Tuning a minibinder against a bacterial single-stranded DNA-binding protein

A site built from beta strands and a neighboring helix poses a mixed chemical problem. Its nonpolar side chains offer surface to bury, while its charged groups and exposed backbone need partners if a binder displaces their water. Here the site belongs to the single-stranded DNA-binding protein of Bacteroides heparinolyticus, and the binder has 77 residues. All structures and binding outcomes below are predicted, and none has been measured.

Target sequence: MLQFQIIGNLGSDAELKEGENKKSYISFSVAHTEHSGLNNAEKTIWVSVWWYGGTEKMLEYLKKGTKVFVSGRAKVTAYLDKDKAAQPGITVFAFVVELCGKKVGISDPEK

Starting binder: MSLLELVRRIYRRFRRRGVSARGVRRALRRLRRYPVSDIIRIHLRALERMANNPENEYFPTNVLALLQQLIQLAREQ

Computed backbone of the complex, before any changes:
């Protein structure tokens, strides 16, 4: 098993999706910019997250810009960008998604 | 008692009485007595990490969501 861990911010609101066999999952992208030695990336890396274990209640927290910790199994693929250059695609099948944050507006105004 | 029943009891207790780092650490001590799959073990490590940062404003939410996942995993095991 290839474990992958990332801390980053959602690029857009998470969505509930269904596969052809009717199994639901939460889908979102995470942008990571790191200046430490934990990963060798000092630039922004985008990762797609598929979270089958997530409940629908988590969607209200998984909004654009939300900071999360994601741990899961990674698959790395290759795709051709618009210039026909090969680029890595990273998809994480999440085991754990943890909301990161500090106390900022403990509940939203409309609750 | 089974792993599934233990996780369900922990989940219900935390929902009624709140989530604390101390409570999570006590729960972990009980849960580690079970033979568990690698996936469940990963979730237990995540739960411990959450207990090491209880100042996270989402700490209760994260713990409860993880426990719901553990219930599902324990049922499938």
């Amino acid at each position: 098993m290839l474990q992958f861990q990332i801390i980053g911010n959602l690029g857009s609101d998470a969505e509930l999706k269904e596969g052809e066999n009717k199994k639901s999952y939460i889908s979102f992208s995470v942008a990571h910019t790191e200046h430490s030695g934990l990963n060798n990336a000092e630039k922004t890396i985008w990762v797609s997250v598929w979270w089958y274990g997530g409940t629908e209640k988590m969607l209200e927290y998984l909004k654009k810009g939300t900071k999360v910790f994601v741990s899961g199994r990674a698959k790395v693929t290759a795709y051709l960008d618009k210039d026909k250059a090969a680029q890595p695609g990273i998809t994480v099948f999440a085991f754990v998604v943890e909301l990161c944050g500090k106390k900022v507006g403990i509940s939203d105004p409309e609750k | 008692m089974s792993l599934l029943e233990l996780v369900r009891r922990i989940y219900r207790r935390f929902r009624r009485r709140g989530v604390s780092a101390r409570g999570v650490r006590r729960a972990l001590r009980r849960l580690r007595r079970y033979p568990v799959s690698d996936i469940i073990r990963i979730h237990l490590r995540a739960l411990e990490r959450m207990a090491n940062n209880p100042e996270n404003e989402y700490f209760p939410t994260n713990v409860l969501a993880l426990l719901q996942q553990l219930i599902q995993l324990a049922r499938e095991q």

The binder meets the target with its third and fourth helices and the loop between them, mostly along the target strand from F95 to L99. Each variant is compared with the parent, the best design up to that point.

The first variant is N62R. Binder N62, in helix 4, lies against target E98 and L99 and hydrogen-bonds to the L99 backbone. Predicted affinity falls sharply, and no reliable complex emerges. Arginine might seem a good partner for E98, but it is probably too long for a spot where a short amide reaches the backbone.

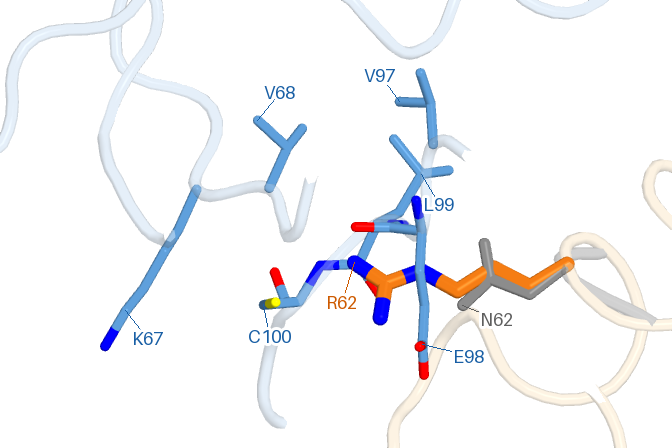
N62R overlaid on the parent's pose near target E98 and L99, with the old side chain gray, the new one orange and target residues blue. In every panel, a dashed line is a polar contact in that particular model; the text counts only contacts that most of the models share.

A65T and Q68I come together in helix 4, where A65 touches target M58 and Q68 only grazes target T55. The pair is expected to enhance affinity and becomes the parent. T65 reaches target W51 as well as M58, and I68 rests against T55. These branched side chains plausibly fill spare room, though the gain cannot be assigned to either alone.

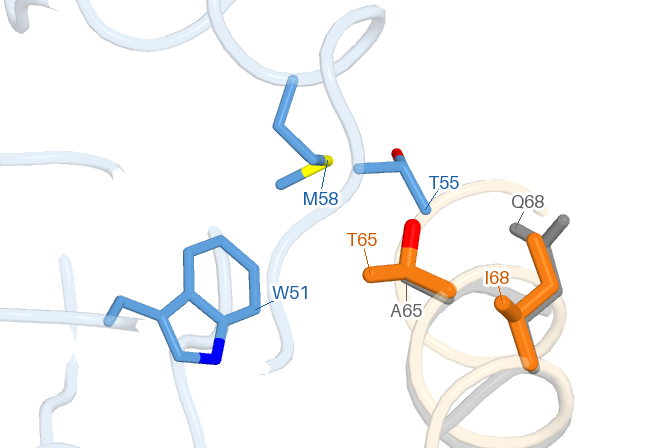
A65T and Q68I with target W51, T55 and M58.

L66F enlarges a helix 4 leucine that contacts target V96. It is computed to be strongly unfavorable, and the binder has no dependable placement. A rigid ring may not fit where the leucine does.

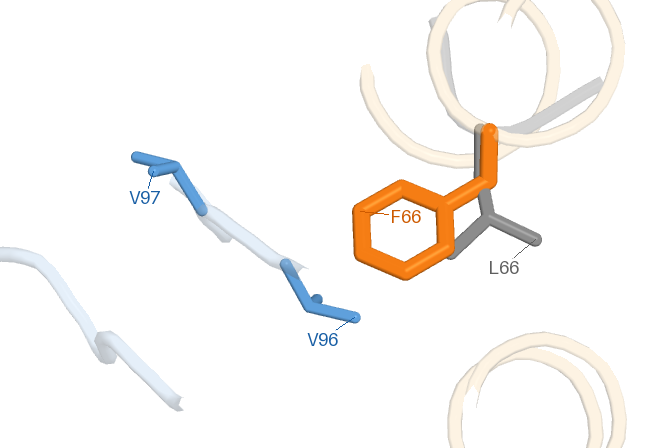
L66F overlaid on the parent's pose beside target V96 and V97.

R45N replaces a helix 3 arginine that has no lasting contact with the target. The variant comes out far behind in the prediction. Asparagine makes no lasting contact either, so the interface does not explain this, although asparagine's weaker preference for helices could matter.

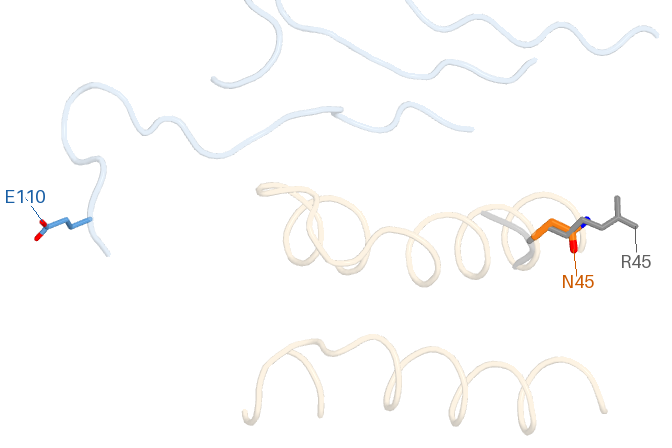
R45N with target E110.

The next variant combines R49F and N62Y. Binder R49, in helix 3, leans on target F69 and forms a salt bridge with E98, while N62 bonds to the L99 backbone. Predicted affinity drops steeply, with no trustworthy pose. Removing the charge pair or crowding the backbone site could each be responsible.

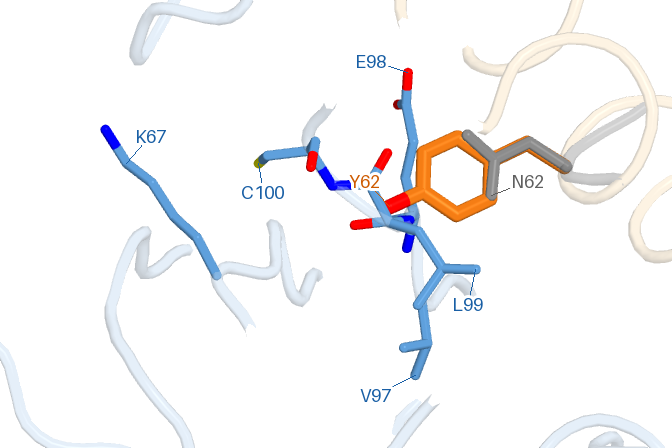
N62Y overlaid on the parent's pose near target V97, E98 and L99.

M50L alters a helix 3 methionine that lies against target E98. This is expected to reduce affinity greatly, and the model finds no convincing complex. Both residues are nonpolar, so shape is the likely issue: a slender, flexible methionine can fit where a branched leucine may not.

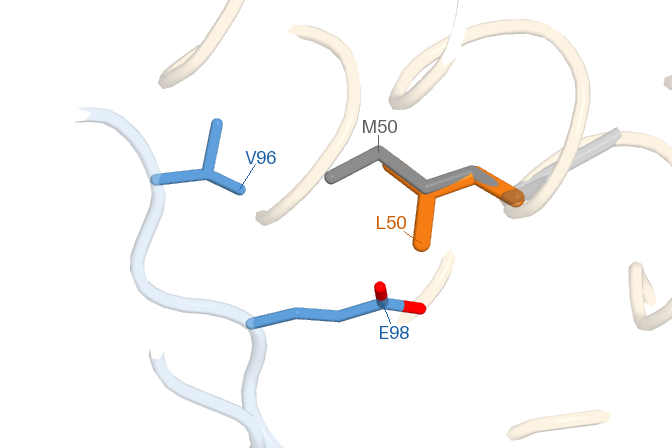
M50L overlaid on the parent's pose beside target V96 and E98.

Y58F removes the hydroxyl from a helix 4 tyrosine nestled among target Y61, L99, C100 and G101. Predicted affinity is essentially unchanged, and the parent stays. Phenylalanine keeps the same neighbors, suggesting that the ring does the work.

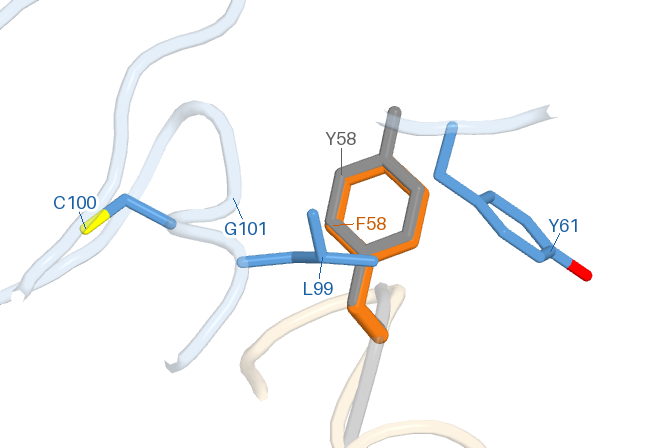
Y58F with target Y61, L99, C100 and G101.

R49D and Q69E introduce two acids. Binder R49 pairs with target E98, and binder Q69, in helix 4, touches target W51 and G53 and hydrogen-bonds to the F95 backbone. The combination is computed to be highly unfavorable and yields no reliable pose. Aspartate could repel E98, and glutamate lacks glutamine's hydrogen-bond donor, but their effects are not separated.

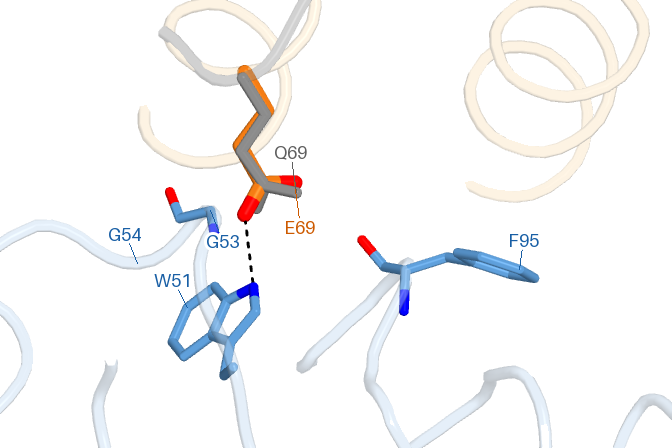
Q69E with target W51, G53, G54 and F95.

H43I changes a helix 3 histidine that sits against target F95 and hydrogen-bonds to its backbone. Predicted affinity falls a long way, and the binder's position becomes uncertain. Isoleucine offers neither a flat ring nor a polar group, and this variant cannot tell which matters.

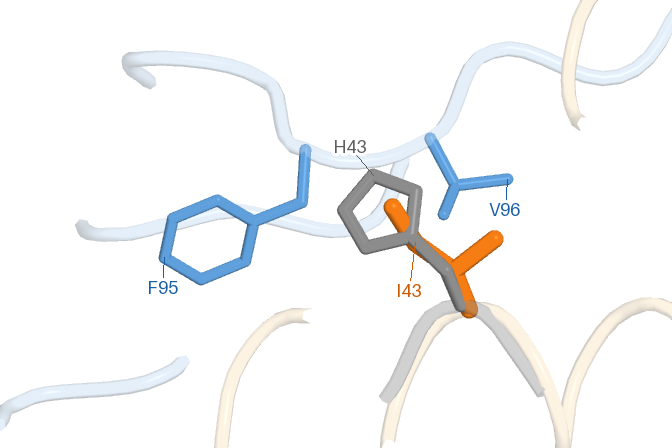
H43I overlaid on the parent's pose beside target F95 and V96.

M50L returns with I68Q, altering the binder's contacts with target E98 and T55 respectively. The pair finishes far behind in the prediction, without a credible complex. Since M50L alone does the same, little can be learned about position 68.

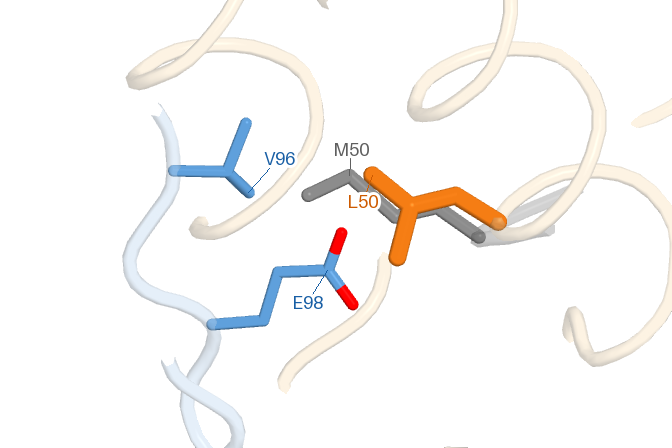
M50L with target V96 and E98.

E57A shortens a binder loop residue that touches target G101 and hydrogen-bonds to the K102 backbone. A large reduction in affinity is expected. Alanine merely brushes those residues and the hydrogen bond disappears, so glutamate may help secure the loop near this lysine-rich stretch.

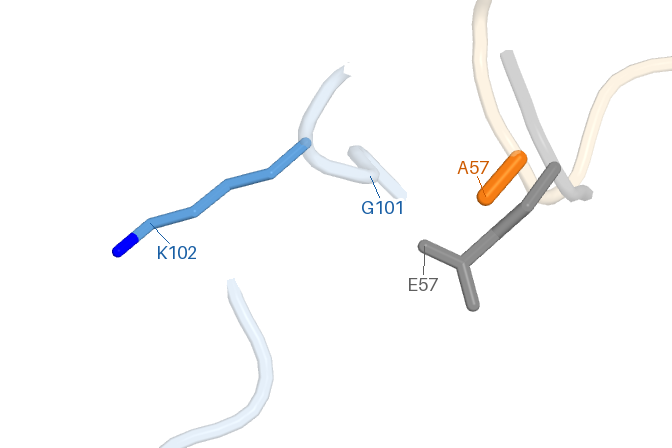
E57A with target G101 and K102.

Q69F puts an aromatic ring in place of the binder glutamine that meets target W51, G53 and the F95 backbone. It is computed to be very unfavorable, with no settled binding mode. Phenylalanine probably adds awkward bulk while leaving the backbone without its partner.

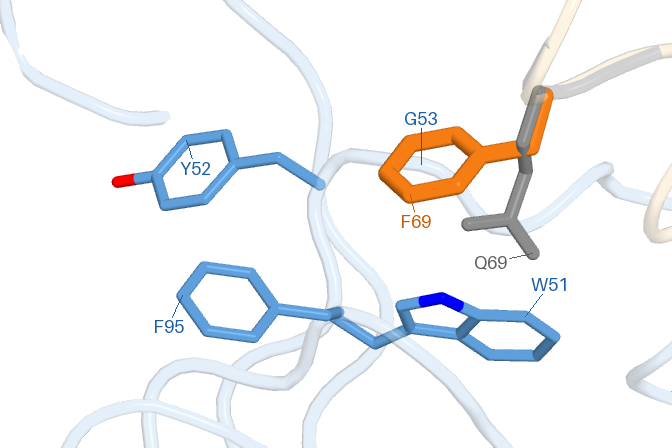
Q69F overlaid on the parent's pose near target W51, Y52, G53 and F95.

T61L replaces a helix 4 threonine whose only partner is target Y61. Predicted affinity rises, and the substitution is carried forward. Leucine keeps that contact and extends to target K57 and M58. It likely covers more of the nonpolar face of the target helix, and it also suits a helix better than threonine does.

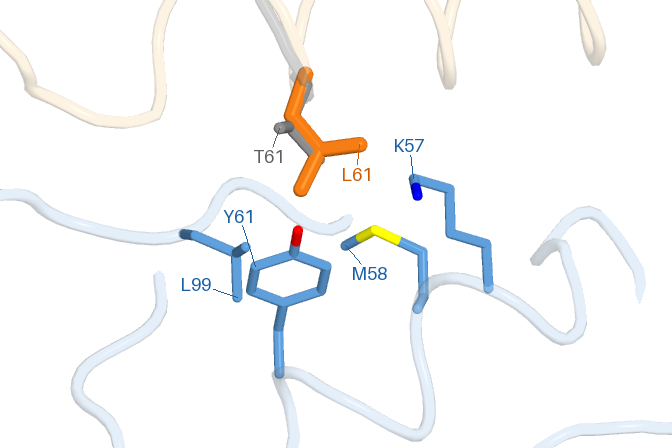
T61L with target K57, M58, Y61 and L99.

N56G is paired with Q69E. Binder N56, in the loop, hydrogen-bonds to the backbone of target L99, as Q69 does to that of F95. The variant comes out far behind in the prediction. G56 loses steady contact, and E69 bonds to target W51 and touches G53 but no longer bonds to F95. Binder L61 also slips off target K57. The lost backbone bonds are a plausible cause, though neither substitution is isolated.

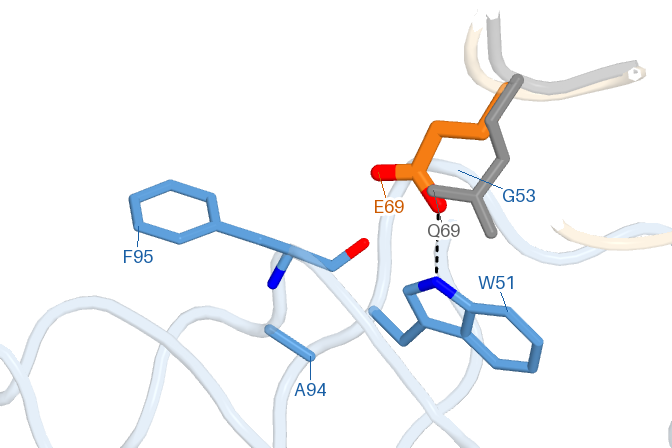
Q69E with target W51, G53, A94 and F95.

Q69I tries a branched hydrocarbon at the same binder position, next to target W51, G53 and F95. Predicted affinity falls heavily. Isoleucine still touches W51 and G53 but cannot bond to the F95 backbone, which suggests that nonpolar contact is not enough here.

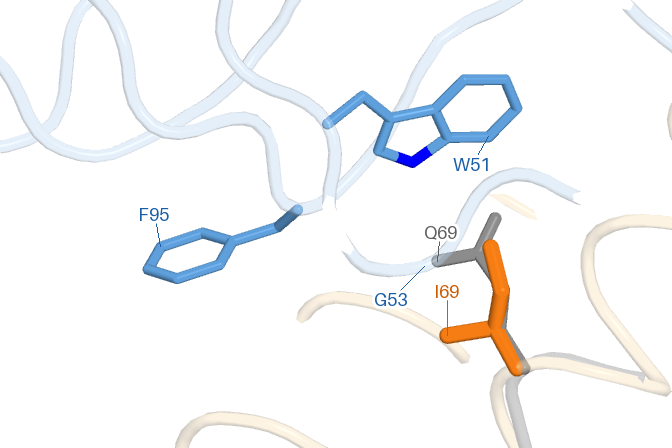
Q69I with target W51, G53 and F95.

A46G removes a helix 3 methyl group that rests on target V96. The change is computed to be favorable and joins the parent. Glycine hardly touches V96 and binder L66 loses its contact there, but binder Q69 gains a hydrogen bond to target W51. Glycine usually destabilizes helices, so the benefit may come from a small shift in how the binder sits.

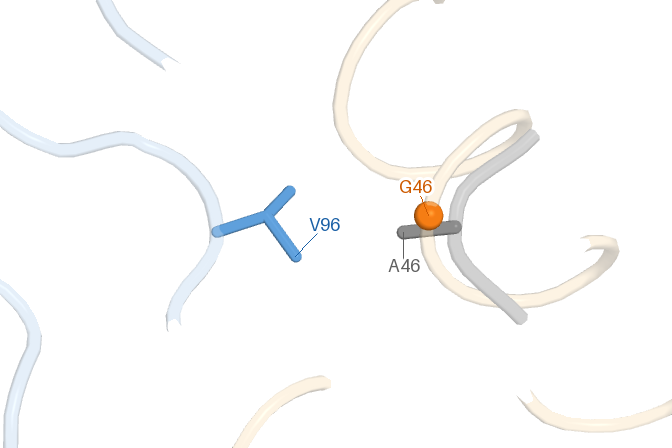
A46G with target V96.

H43Y exchanges the histidine at target F95 and its backbone for a larger ring. The variant is about level with the parent in the prediction and is not kept. Tyrosine loses the hydrogen bond but touches both F95 and V96. Taken with H43I, this suggests that a flat ring matters, and that added contact can make up for the bond.

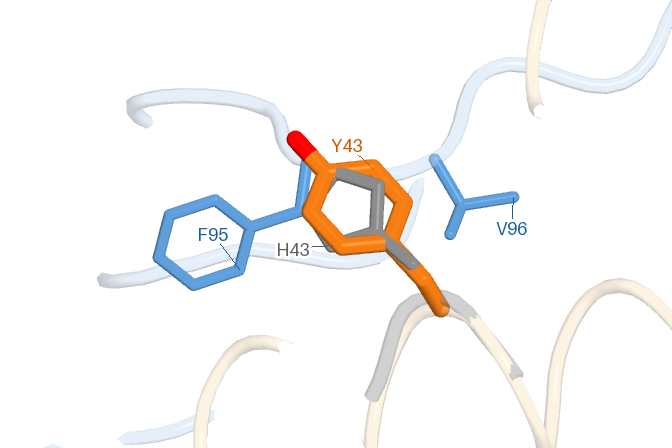
H43Y with target F95 and V96.

L61E and N62I alter adjacent binder residues, the leucine covering target K57, M58 and Y61 and the asparagine bonded to the L99 backbone. Together they are expected to reduce affinity severely, and no reliable pose results. A charge lands on a largely nonpolar patch while a backbone partner is removed, and either could be costly.

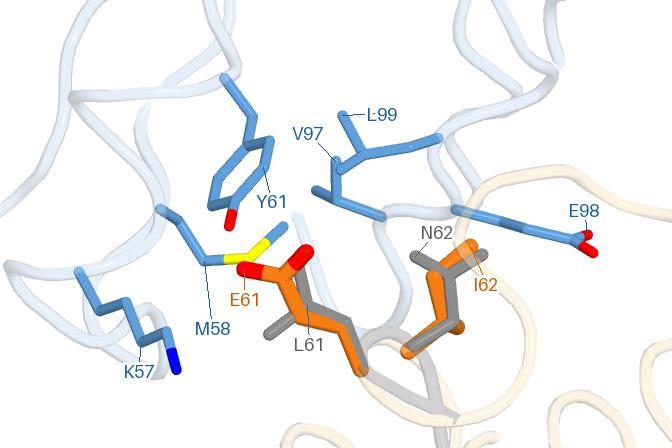
L61E and N62I overlaid on the parent's pose near target K57, M58, Y61, E98 and L99.

Q69Y replaces the binder glutamine, which now bonds to both target W51 and the F95 backbone and touches G53. Predicted affinity falls clearly, though less steeply than with the other replacements here. Tyrosine lies against target Y52 and G53, and binder L66 regains V96, but both hydrogen bonds are gone. The new contacts apparently do not repay that loss.

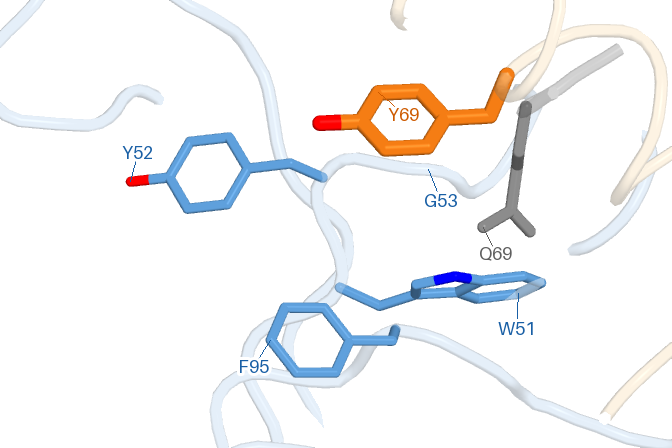
Q69Y with target W51, Y52, G53 and F95.

The best design overall carries A46G, T61L, A65T and Q68I. It comes out far ahead of the starting binder in the prediction, with a confidently modelled interface.

Final binder: MSLLELVRRIYRRFRRRGVSARGVRRALRRLRRYPVSDIIRIHLRGLERMANNPENEYFPLNVLTLLIQLIQLAREQ

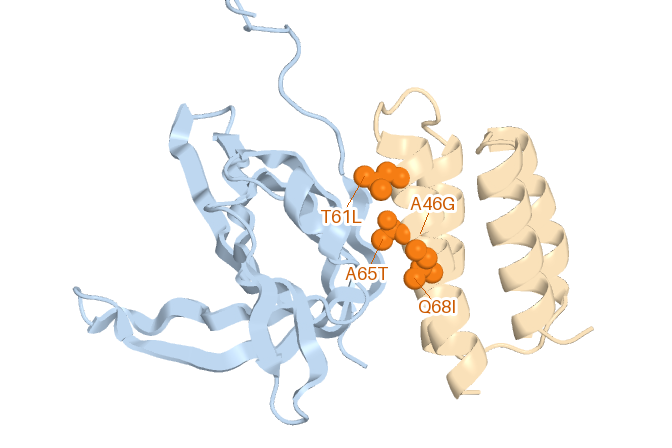
The final complex, with the target pale blue, the binder pale orange and the side chains that differ from the start as orange spheres.

The predictions favor a binder that meets the backbone of the target strand with polar groups: N56 and N62 at target L99, and Q69 at target F95. Binder position 43 accepts histidine or tyrosine against F95, which binder I39 and I42 also cover. At target E98, the preferred arrangement is a positive R49 beside a flexible M50, although R49 is never changed alone.

Along the target helix and W51, the predictions favor an aromatic ring at binder position 58, leucine at 61, and threonine at 65 together with isoleucine at 68. Opposite target V96, glycine is preferred to alanine at binder position 46. Binder R45 and E57 are best retained, even though neither makes a steady contact in the final model. The changes to avoid are bulky or nonpolar replacements for the amides at 62 and 69, branched side chains at 43 and 50, and phenylalanine at 66.